# Antibody Fv mutations against a DUF4160 domain-containing protein

The target is a small DUF4160 domain-containing protein, or possibly one domain of it. The site is a mostly helical surface with nonpolar and acidic patches, bordered by a strand and loops. All structures and effects reported here come from computational prediction rather than measurement.

Target sequence: MPVVLRVNGYKFWFYEADVNGPPHVHVGREGKEAKFWLDPIREARAGRFKSFELSDIKRIIEDNHAFLLAAWESEKSKHVNS

Starting Fv: VH: EVQLVESGGGLVQPGGSLRLSCAASGFTSSYDYYHWVRQAPGKGLEWVAYINVKYGKTYYADSVKGRFTISADTSKNTAYLQMNSLRAEDTAVYYCARPDTSKPSLYIYFSYWGQGTLVTVSS VL: DIQMTQSPSSLSASVGDRVTITCRASQSVIILFAWYQQKPGKAPKLLIYSATRLQSGVPSRFSGSRSGTDFTLTISSLQPEDFATYYCQQFNPFPPYTFGQGTKVEIK

Predicted starting complex, target first:
């Protein structure tokens, strides 16, 4: 899946298989991966990120909330119709 | 039933200040996003400022950064644009816009607009 | 930093004509995009969101498409109520959410 957001070395993306569930985003950096719910924003899976990294990720998600929700829905629409 | 009403526009001298209000009604989501968009006479649309009320995040166009401040009062369902150090090039109709937050797919797009309020900066 | 170059700046057309308006983004990373219609003295109206999706209540003669950094609004058969100015808007993850300069569609 293409990366939809890049900030401070963090990459944010969606998996095609996940688009039928509640809105969420995957985030990765340096071989680590976490998952966050988007509505409301909360940690779903910390992966191997440390607490300060998860806090930074959460702030980035808050900064980009409307974009990430709209991007998730845009990705969902592609897979429902094609 | 969804409504946005801007107020507070008027005539002001360069260097002056003005505060615009955007009163919102009929929105039912816990997410409040407000945008200000302006349009100079005979010109196109220019995005000005944005607030994500839930997370307290604000953003400004470079042309107004340091001079304009967006804020919101959730108890009144109202957003504000405080405009300081006004210049002639700030003359425009100012629109308040909000997304349709009944659907996540629409949270970023400007589905609802007020009627606009005119700000004229002239000596 | 993303500029939207909208073309043409104006056009004249007759009722029934097919009309095409294009916005080109200065960078290739835009994934969220909208089209608006504005009539004189009125606020803009959202027509197309997510580059290709019709907003509720918008007639099916309007359509949006994307090819790379080129975004196109098409009116398949122009109606009298379609004479207006059209704006594109990009939503790069980071503000500003810039508009194109507009395309005025006038009666021929």
């Amino acid at each position: 899946m293409p990366v939809v957001l890049r900030v401070n070395g963090y990459k944010f993306w969606f998996y095609e298989a996940d688009v039928n569930g509640p809105p969420h985003v995957h985030v990765g950096r340096e071989g680590k991966e976490a998952k966050f719910w988007l509505d409301p924003i909360r940690e779903a899976r910390a992966g191997r990120f440390k607490s300060f990294e998860l806090s930074d990720i959460k702030r980035i998600i808050e900064d980009n909330h409307a974009f990430l929700l709209a991007a998730w829905e845009s990705e969902k629409s592609k897979h429902v119709n094609s | 039933e969804v409504q946005l009403v801007e107020s507070g526009g008027g005539l002001v001298q360069p260097g002056g200040s003005l505060r615009l209000s955007c009163a919102a009604s009929g929105f039912t989501s816990s997410y409040d996003y407000y945008h200000w968009v302006r349009q100079a006479p005979g010109k196109g649309l220019e995005w000005v400022a944005y607030i994500n009320v839930k997370y307290g995040k604000t953003y400004y166009a470079d042309s107004v950064k340091g001079r304009f401040t967006i804020s919101a009062d959730t108890s009144k369902n109202t957003a504000y644009l405080q405009m300081n150090s006004l210049r002639a090039e700030d003359t425009a109709v100012y629109y308040c816009a909000r997304p349709d937050t009944s659907k996540p797919s629409l949270y970023i797009y400007f589905s609802y607009w007020g009627q606009g309020t005119l700000v004229t900066v002239s000596s | 930093d993303i500029q939207m170059t909208q073309s043409p700046s104006s056009l004249s057309a007759s009722v029934g004509d097919r009309v095409t308006i294009t916005c080109r983004a200065s960078q290739s990373v835009i994934i969220l995009f909208a089209w608006y219609q504005q009539k004189p003295g009125k606020a803009p109206k959202l027509l197309i969101y997510s580059a290709t999706r019709l907003q509720s209540g918008v007639p099916s003669r309007f359509s949006g498409s994307r090819s790379g950094t080129d975004f196109t609004l098409t009116i398949s058969s122009l109606q009298p109520e379609d004479f207006a100015t059209y704006y594109c808007q990009q939503f790069n993850p980071f503000p500003p959410y810039t508009f194109g300069q507009g395309t005025k569609v006038e009666i021929k």

Binder residues are marked HC (heavy chain) or LC (light chain), and unmarked residues are the target's. Numbering is sequential along each chain. Each mutant is built on the baseline, the best design so far.

## HC I108M and LC R53K

This pair probably makes no difference to predicted binding. In CDR-H3, HC Ile108 rests on Ala66, Phe67 and Ala70, and methionine keeps the first two contacts. LC residue 53 only grazes Ser77 as either arginine or lysine. Both swaps preserve the side chain's character, which may explain the tolerance. The starting design remains the baseline.

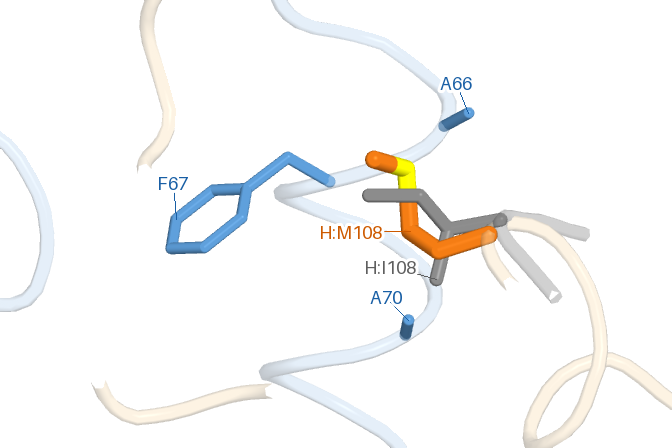
HC I108M beside Ala66, Phe67 and Ala70, with the old side chain gray, the new one orange and target residues blue. The close-ups each come from a single predicted structure, whose polar contacts are dashed; the description keeps to bonds found in a majority of the models.

## HC Y55F and LC I31D

The predicted effect of these mutations is stronger binding. HC Phe55 in CDR-H2 lacks tyrosine's hydroxyl but keeps its contacts with Ile41, Glu62 and His65. In CDR-L1, LC Asp31 trades isoleucine's packing against Val4 and Phe67 for a salt bridge to Lys78, while LC Ile30 picks up Phe67.

The new charge pair plausibly outweighs losses such as the hydrogen bond from HC Tyr33 to His65, though neither mutation is tested alone. Both enter the baseline.

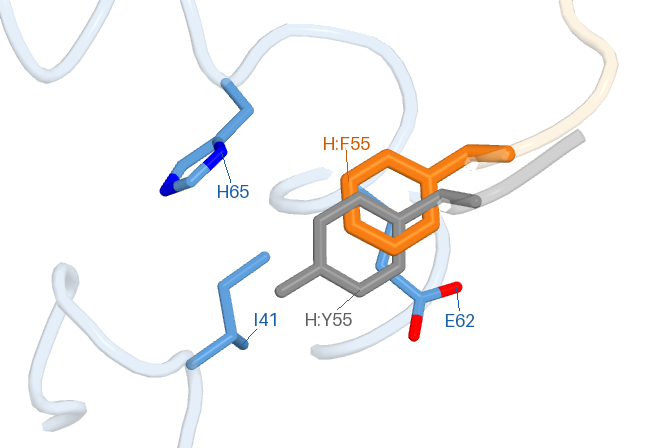
HC Y55F with Ile41, Glu62 and His65.

## HC S105A and HC I108L

These mutations raise predicted affinity over the baseline. HC Ala105 lies against Glu73, as serine does. HC Leu108 covers Ala66, Phe67 and Ala70, whereas the baseline's isoleucine reaches only the last two. Leucine's shape may suit this nonpolar patch better, although HC Pro104 loses touch with Leu69 and alanine may share the credit. Both are carried forward.

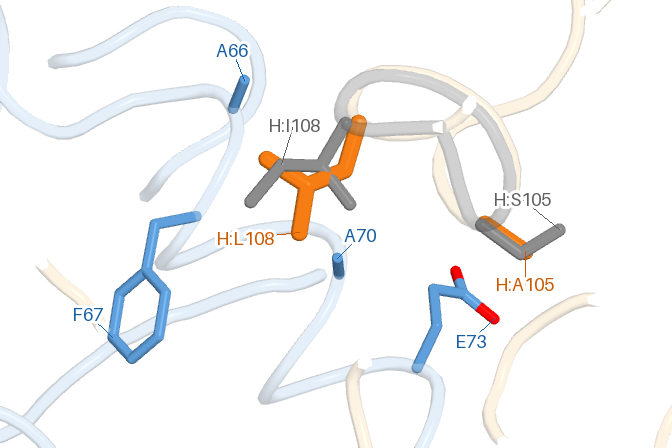
HC I108L and HC S105A with Ala66, Phe67, Ala70 and Glu73.

## HC F55L and LC R53E

Next to the baseline, this variant is predicted to bind far worse. HC Phe55 touches Ile41 and Glu62, but leucine retains only Glu62, suggesting that it lacks the ring's reach. LC Glu53 reverses a charge while still only brushing Ser77, so the contacts do not reveal its role. Neither mutation is kept.

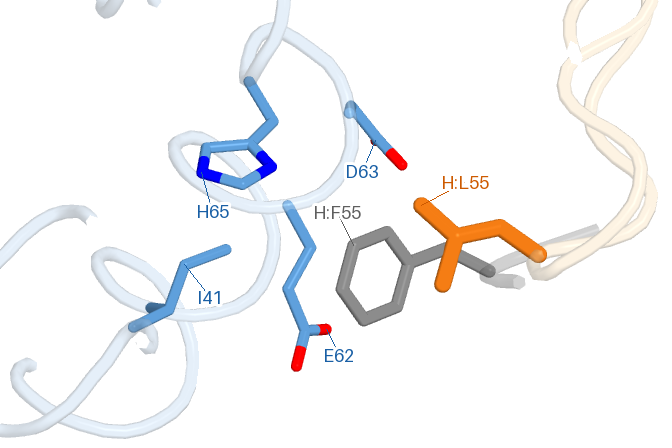
HC F55L with Ile41, Glu62, Asp63 and His65.

## HC F55L and LC F91L

With this pair, the binder is expected to bind much less avidly. HC Leu55 again misses Ile41, now lying against Glu62 and Asp63, and HC Tyr33 loses Ala66. LC residue 91 in CDR-L3 has only a glancing contact with Phe67 before and after. The recurring drop points toward HC F55L, though its partner mutations could also contribute. The baseline stands.

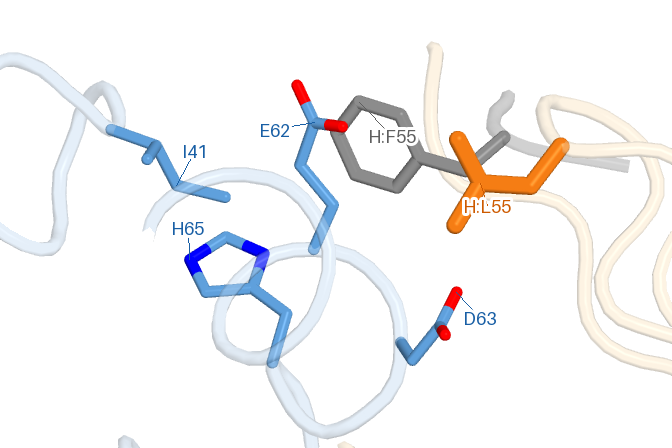
HC F55L, in the mutant also carrying LC F91L, with Ile41, Glu62, Asp63 and His65.

## HC F55Y and LC D31I

This mutant, which restores two starting residues, should bind far less avidly than the baseline, according to the prediction. HC Tyr55 keeps Ile41 and Glu62 and adds His65, while HC Tyr31 and HC Tyr33 regain hydrogen bonds. However, LC Ile31 gives up the Lys78 salt bridge without finding a stable partner, and LC Ile30 loses Phe67. These light-chain losses seem the likelier cause. HC Phe55 and LC Asp31 stay.

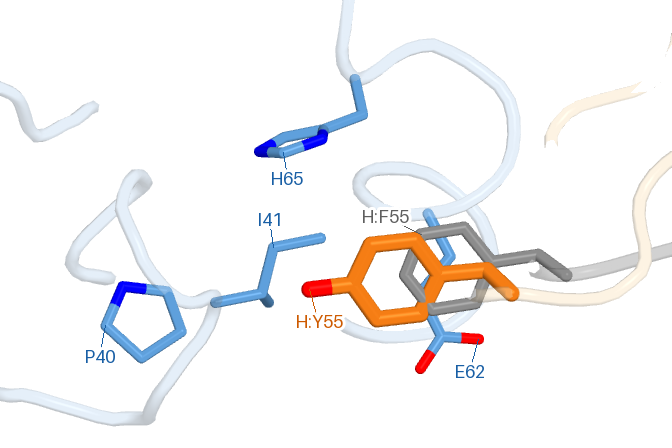
HC F55Y with Pro40, Ile41, Glu62 and His65.

## HC Y33R and LC L32F

These mutations are predicted to impair binding severely. In the baseline, HC Tyr33 in CDR-H1 contacts Ala66, and LC Leu32 fits against Phe67, Ala70 and Ala71. The mutant cannot be placed reliably, so its contacts are unknown. Arginine may bring charge to a nonpolar spot, or phenylalanine may crowd the helix. Both are dropped.

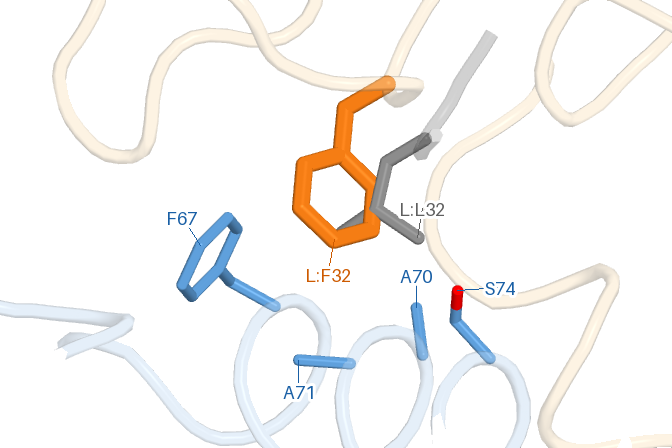
LC L32F with Phe67, Ala70, Ala71 and Ser74.

## HC Y107I and LC F91V

The computed effect here is much weaker binding. HC Ile107 touches Ala66 and Leu69, as tyrosine does, and LC residue 91 still skims Phe67. HC Tyr31 even gains a hydrogen bond to Asp39, so the contacts do not explain the drop. The two lost rings may help support the loops. The baseline is unchanged.

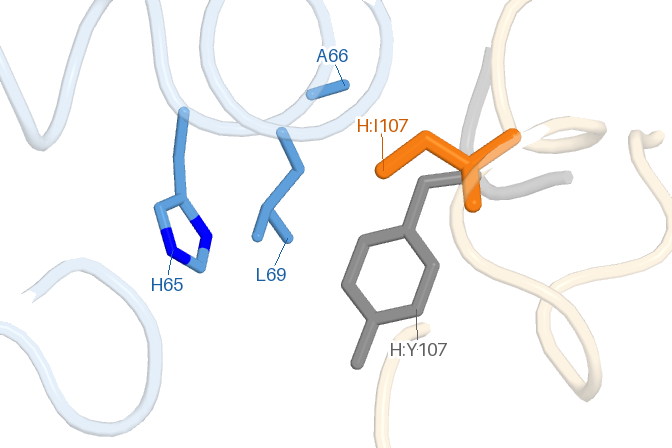
HC Y107I with His65, Ala66 and Leu69.

## HC A105E and LC S50K

This pair sharply lowers predicted affinity. In the baseline, HC Ala105 sits against Glu73 and LC Ser50 in CDR-L2 grazes Ser74. No dependable binding mode emerges for the mutant. Glutamate could repel Glu73, and lysine could be too long for serine's space. Neither is adopted.

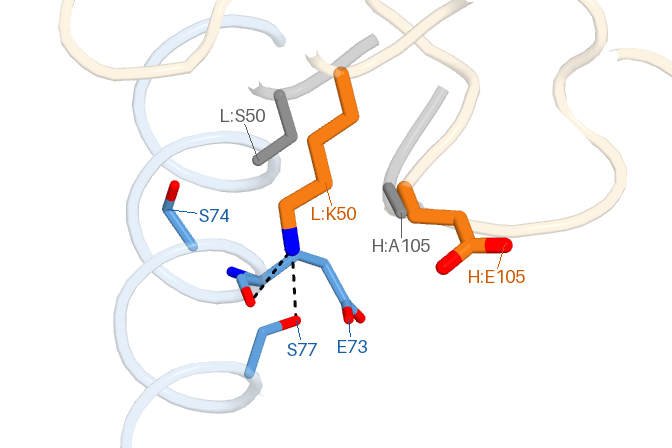
LC S50K and HC A105E with Glu73, Ser74 and Ser77.

## HC Y107K and HC L108R

This variant is expected to bind far worse than the baseline. HC Tyr107 and HC Leu108 together cover Ala66, Phe67, Leu69 and Ala70, and the mutant's position on the target is uncertain. Burying two positive charges on that patch would be costly, since its side chains offer no opposite charge. The original residues stay.

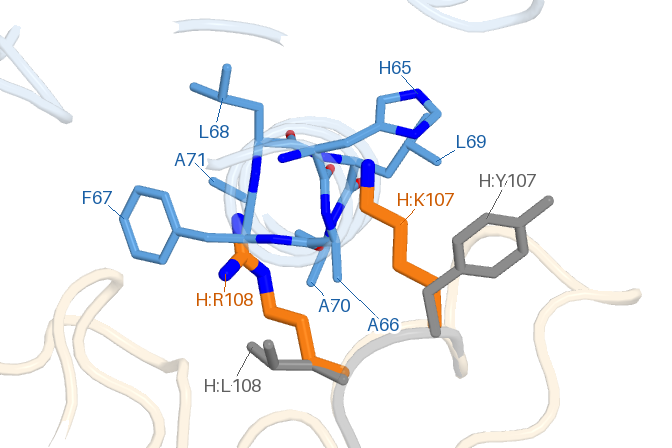
HC L108R and HC Y107K laid onto the baseline's pose, with target residues His65 through Ala71.

## HC F55D and HC L108M

With these mutations, the binder is predicted to hold the target much less tightly. HC Asp55 loses the ring's contacts with Ile41 and Glu62 and puts a negative charge near Asp63. HC Met108 keeps Ala66 and Phe67 but misses Ala70. Since methionine appears tolerated in the first mutant, aspartate is the stronger suspect. Both are discarded.

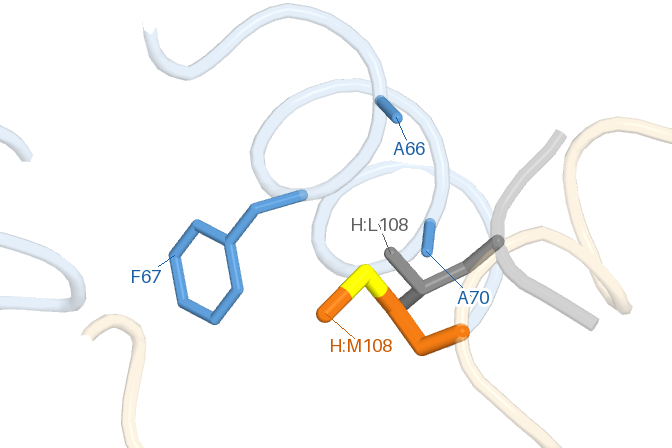
HC L108M with Ala66, Phe67 and Ala70.

## HC P104Y and LC I30L

As modelled, this mutant should bind more avidly than the baseline. HC Pro104 touches only Glu73, whereas tyrosine also reaches Pro23, Asp39 and Leu69 and hydrogen-bonds to Asp39. LC Leu30 keeps isoleucine's contact with Phe67 and adds Val4. Hydrogen bonds also return from HC Tyr31 to Asp39 and from HC Tyr33 to His65.

Tyrosine's broad ring and polar tip seem well suited to this mixed surface, but either mutation could contribute. Both join the baseline.

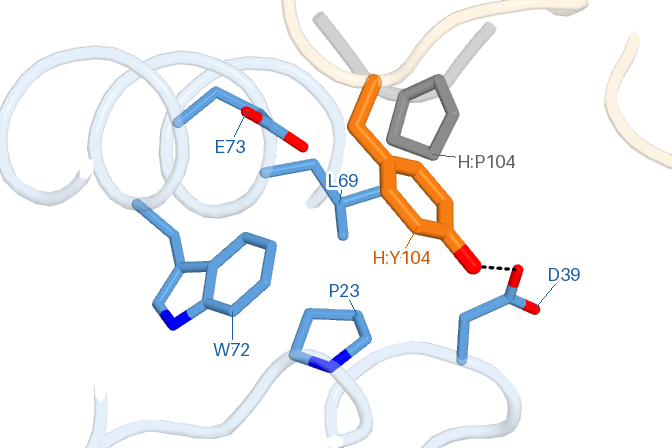
HC P104Y with Pro23, Asp39, Leu69, Trp72 and Glu73.

## HC Y104T and HC L108K

This combination is expected to weaken binding greatly. The mutant has no trustworthy modelled placement. Threonine is presumably too short to span Pro23, Asp39, Leu69 and Glu73 as HC Tyr104 does. Lysine brings charge to the nonpolar patch under HC Leu108, echoing the arginine mutant. Neither is retained.

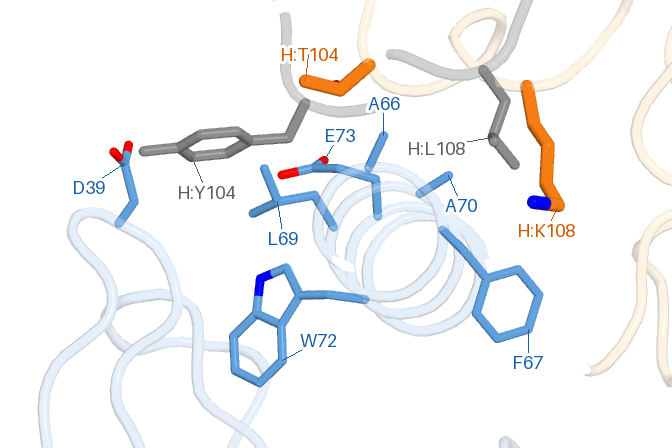
HC Y104T and HC L108K with Asp39, Ala66, Phe67, Leu69, Ala70, Trp72 and Glu73.

## HC Y59L and HC L108V

The predicted result is binding that is neither stronger nor weaker. HC Leu59 loses tyrosine's hydrogen bond to the Asp63 backbone and makes no lasting contact. HC Val108 keeps Ala66 and Ala70 but falls short of Phe67. Both lost interactions appear dispensable here, perhaps because the light chain also covers Phe67 and the hydrogen bond adds little. The baseline stays as it is.

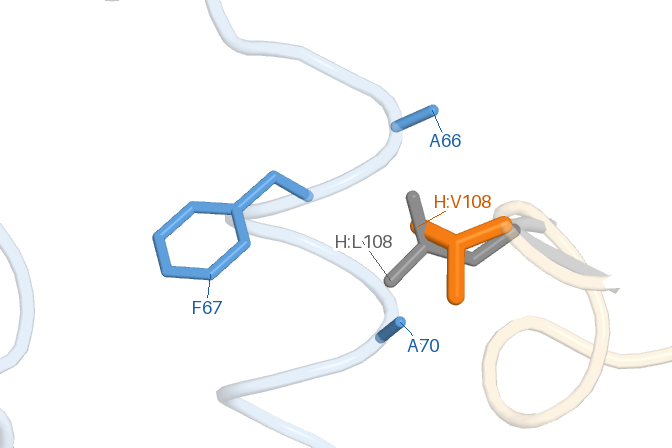
HC L108V with Ala66, Phe67 and Ala70.

## HC A105E and LC P93L

These mutations put predicted affinity far below baseline. HC Glu105 still touches Glu73, but unlike alanine it brings a like charge close. LC Leu93 largely loses proline's packing against Phe67, and neighboring LC Phe94 loses Leu5. Repulsion and a disturbed CDR-L3 could both matter, and a new salt bridge from HC Lys57 to Glu62 does not compensate. Both are dropped.

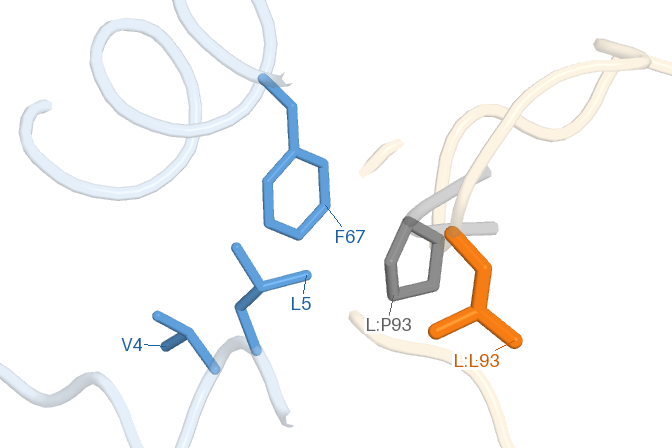
LC P93L with Val4, Leu5 and Phe67.

## HC N52L and HC K57H

Next to the baseline, this variant is computed to bind far worse. HC residue 52 only brushes Glu62 and His65 in either form. HC His57 still lies against Glu62 and Asp63, but a hydrogen bond replaces lysine's salt bridge to Asp63. Histidine, being mostly neutral, may suit this acidic patch less well. HC Phe55 also loses His65, and HC Tyr31 loses its packing against Asp39. Neither mutation is kept.

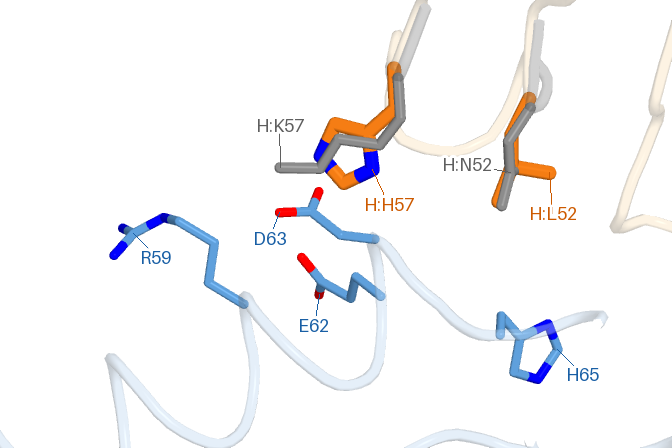
HC K57H and HC N52L with Arg59, Glu62, Asp63 and His65.

## Final design

The best design carries HC Y55F, P104Y, S105A and I108L, with LC I30L and I31D. It is predicted to bind far better than the starting Fv, with moderate confidence in the modelled interface.

Final Fv: VH: EVQLVESGGGLVQPGGSLRLSCAASGFTSSYDYYHWVRQAPGKGLEWVAYINVKFGKTYYADSVKGRFTISADTSKNTAYLQMNSLRAEDTAVYYCARPDTSKYALYLYFSYWGQGTLVTVSS VL: DIQMTQSPSSLSASVGDRVTITCRASQSVLDLFAWYQQKPGKAPKLLIYSATRLQSGVPSRFSGSRSGTDFTLTISSLQPEDFATYYCQQFNPFPPYTFGQGTKVEIK

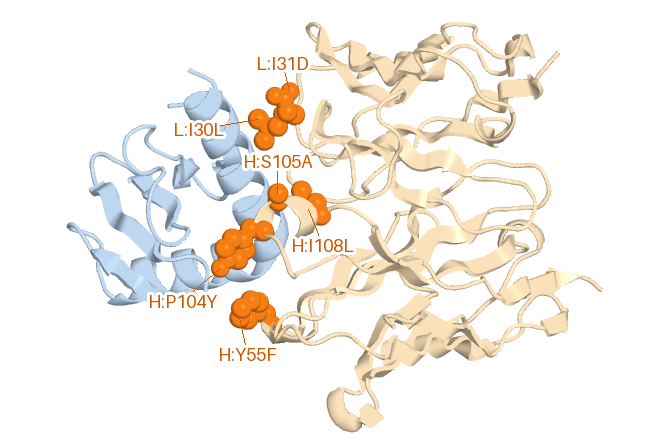
The final complex, with the target pale blue, the binder pale orange and side chains that differ from the start as orange spheres.

## What the target wants from a binder

The predictions favor uncharged cover over Ala66, Phe67, Leu69 and Ala70, supplied by HC Tyr107, HC Leu108 and LC Leu32. HC position 108 appears to accept several nonpolar side chains. LC Leu30, LC Pro93 and LC Phe94 extend this cover across Phe67 and the strand from Val4 to Val7.

Around that center, they favor phenylalanine at HC 55 against Ile41, tyrosine at HC 104 reaching Asp39, and a small neutral residue at HC 105. HC Tyr31 and HC Tyr33 add hydrogen bonds to Asp39 and His65. Opposite charges suit the edges, where HC Lys57 meets Asp63 and LC Asp31 meets Lys78.

They disfavor positive charge at HC 33, 107 or 108, acidic residues at HC 55 or 105, and smaller aliphatic replacements for the rings at HC 55, HC 107 and LC 91. Every mutant carries two mutations, so these single-position preferences remain inferences.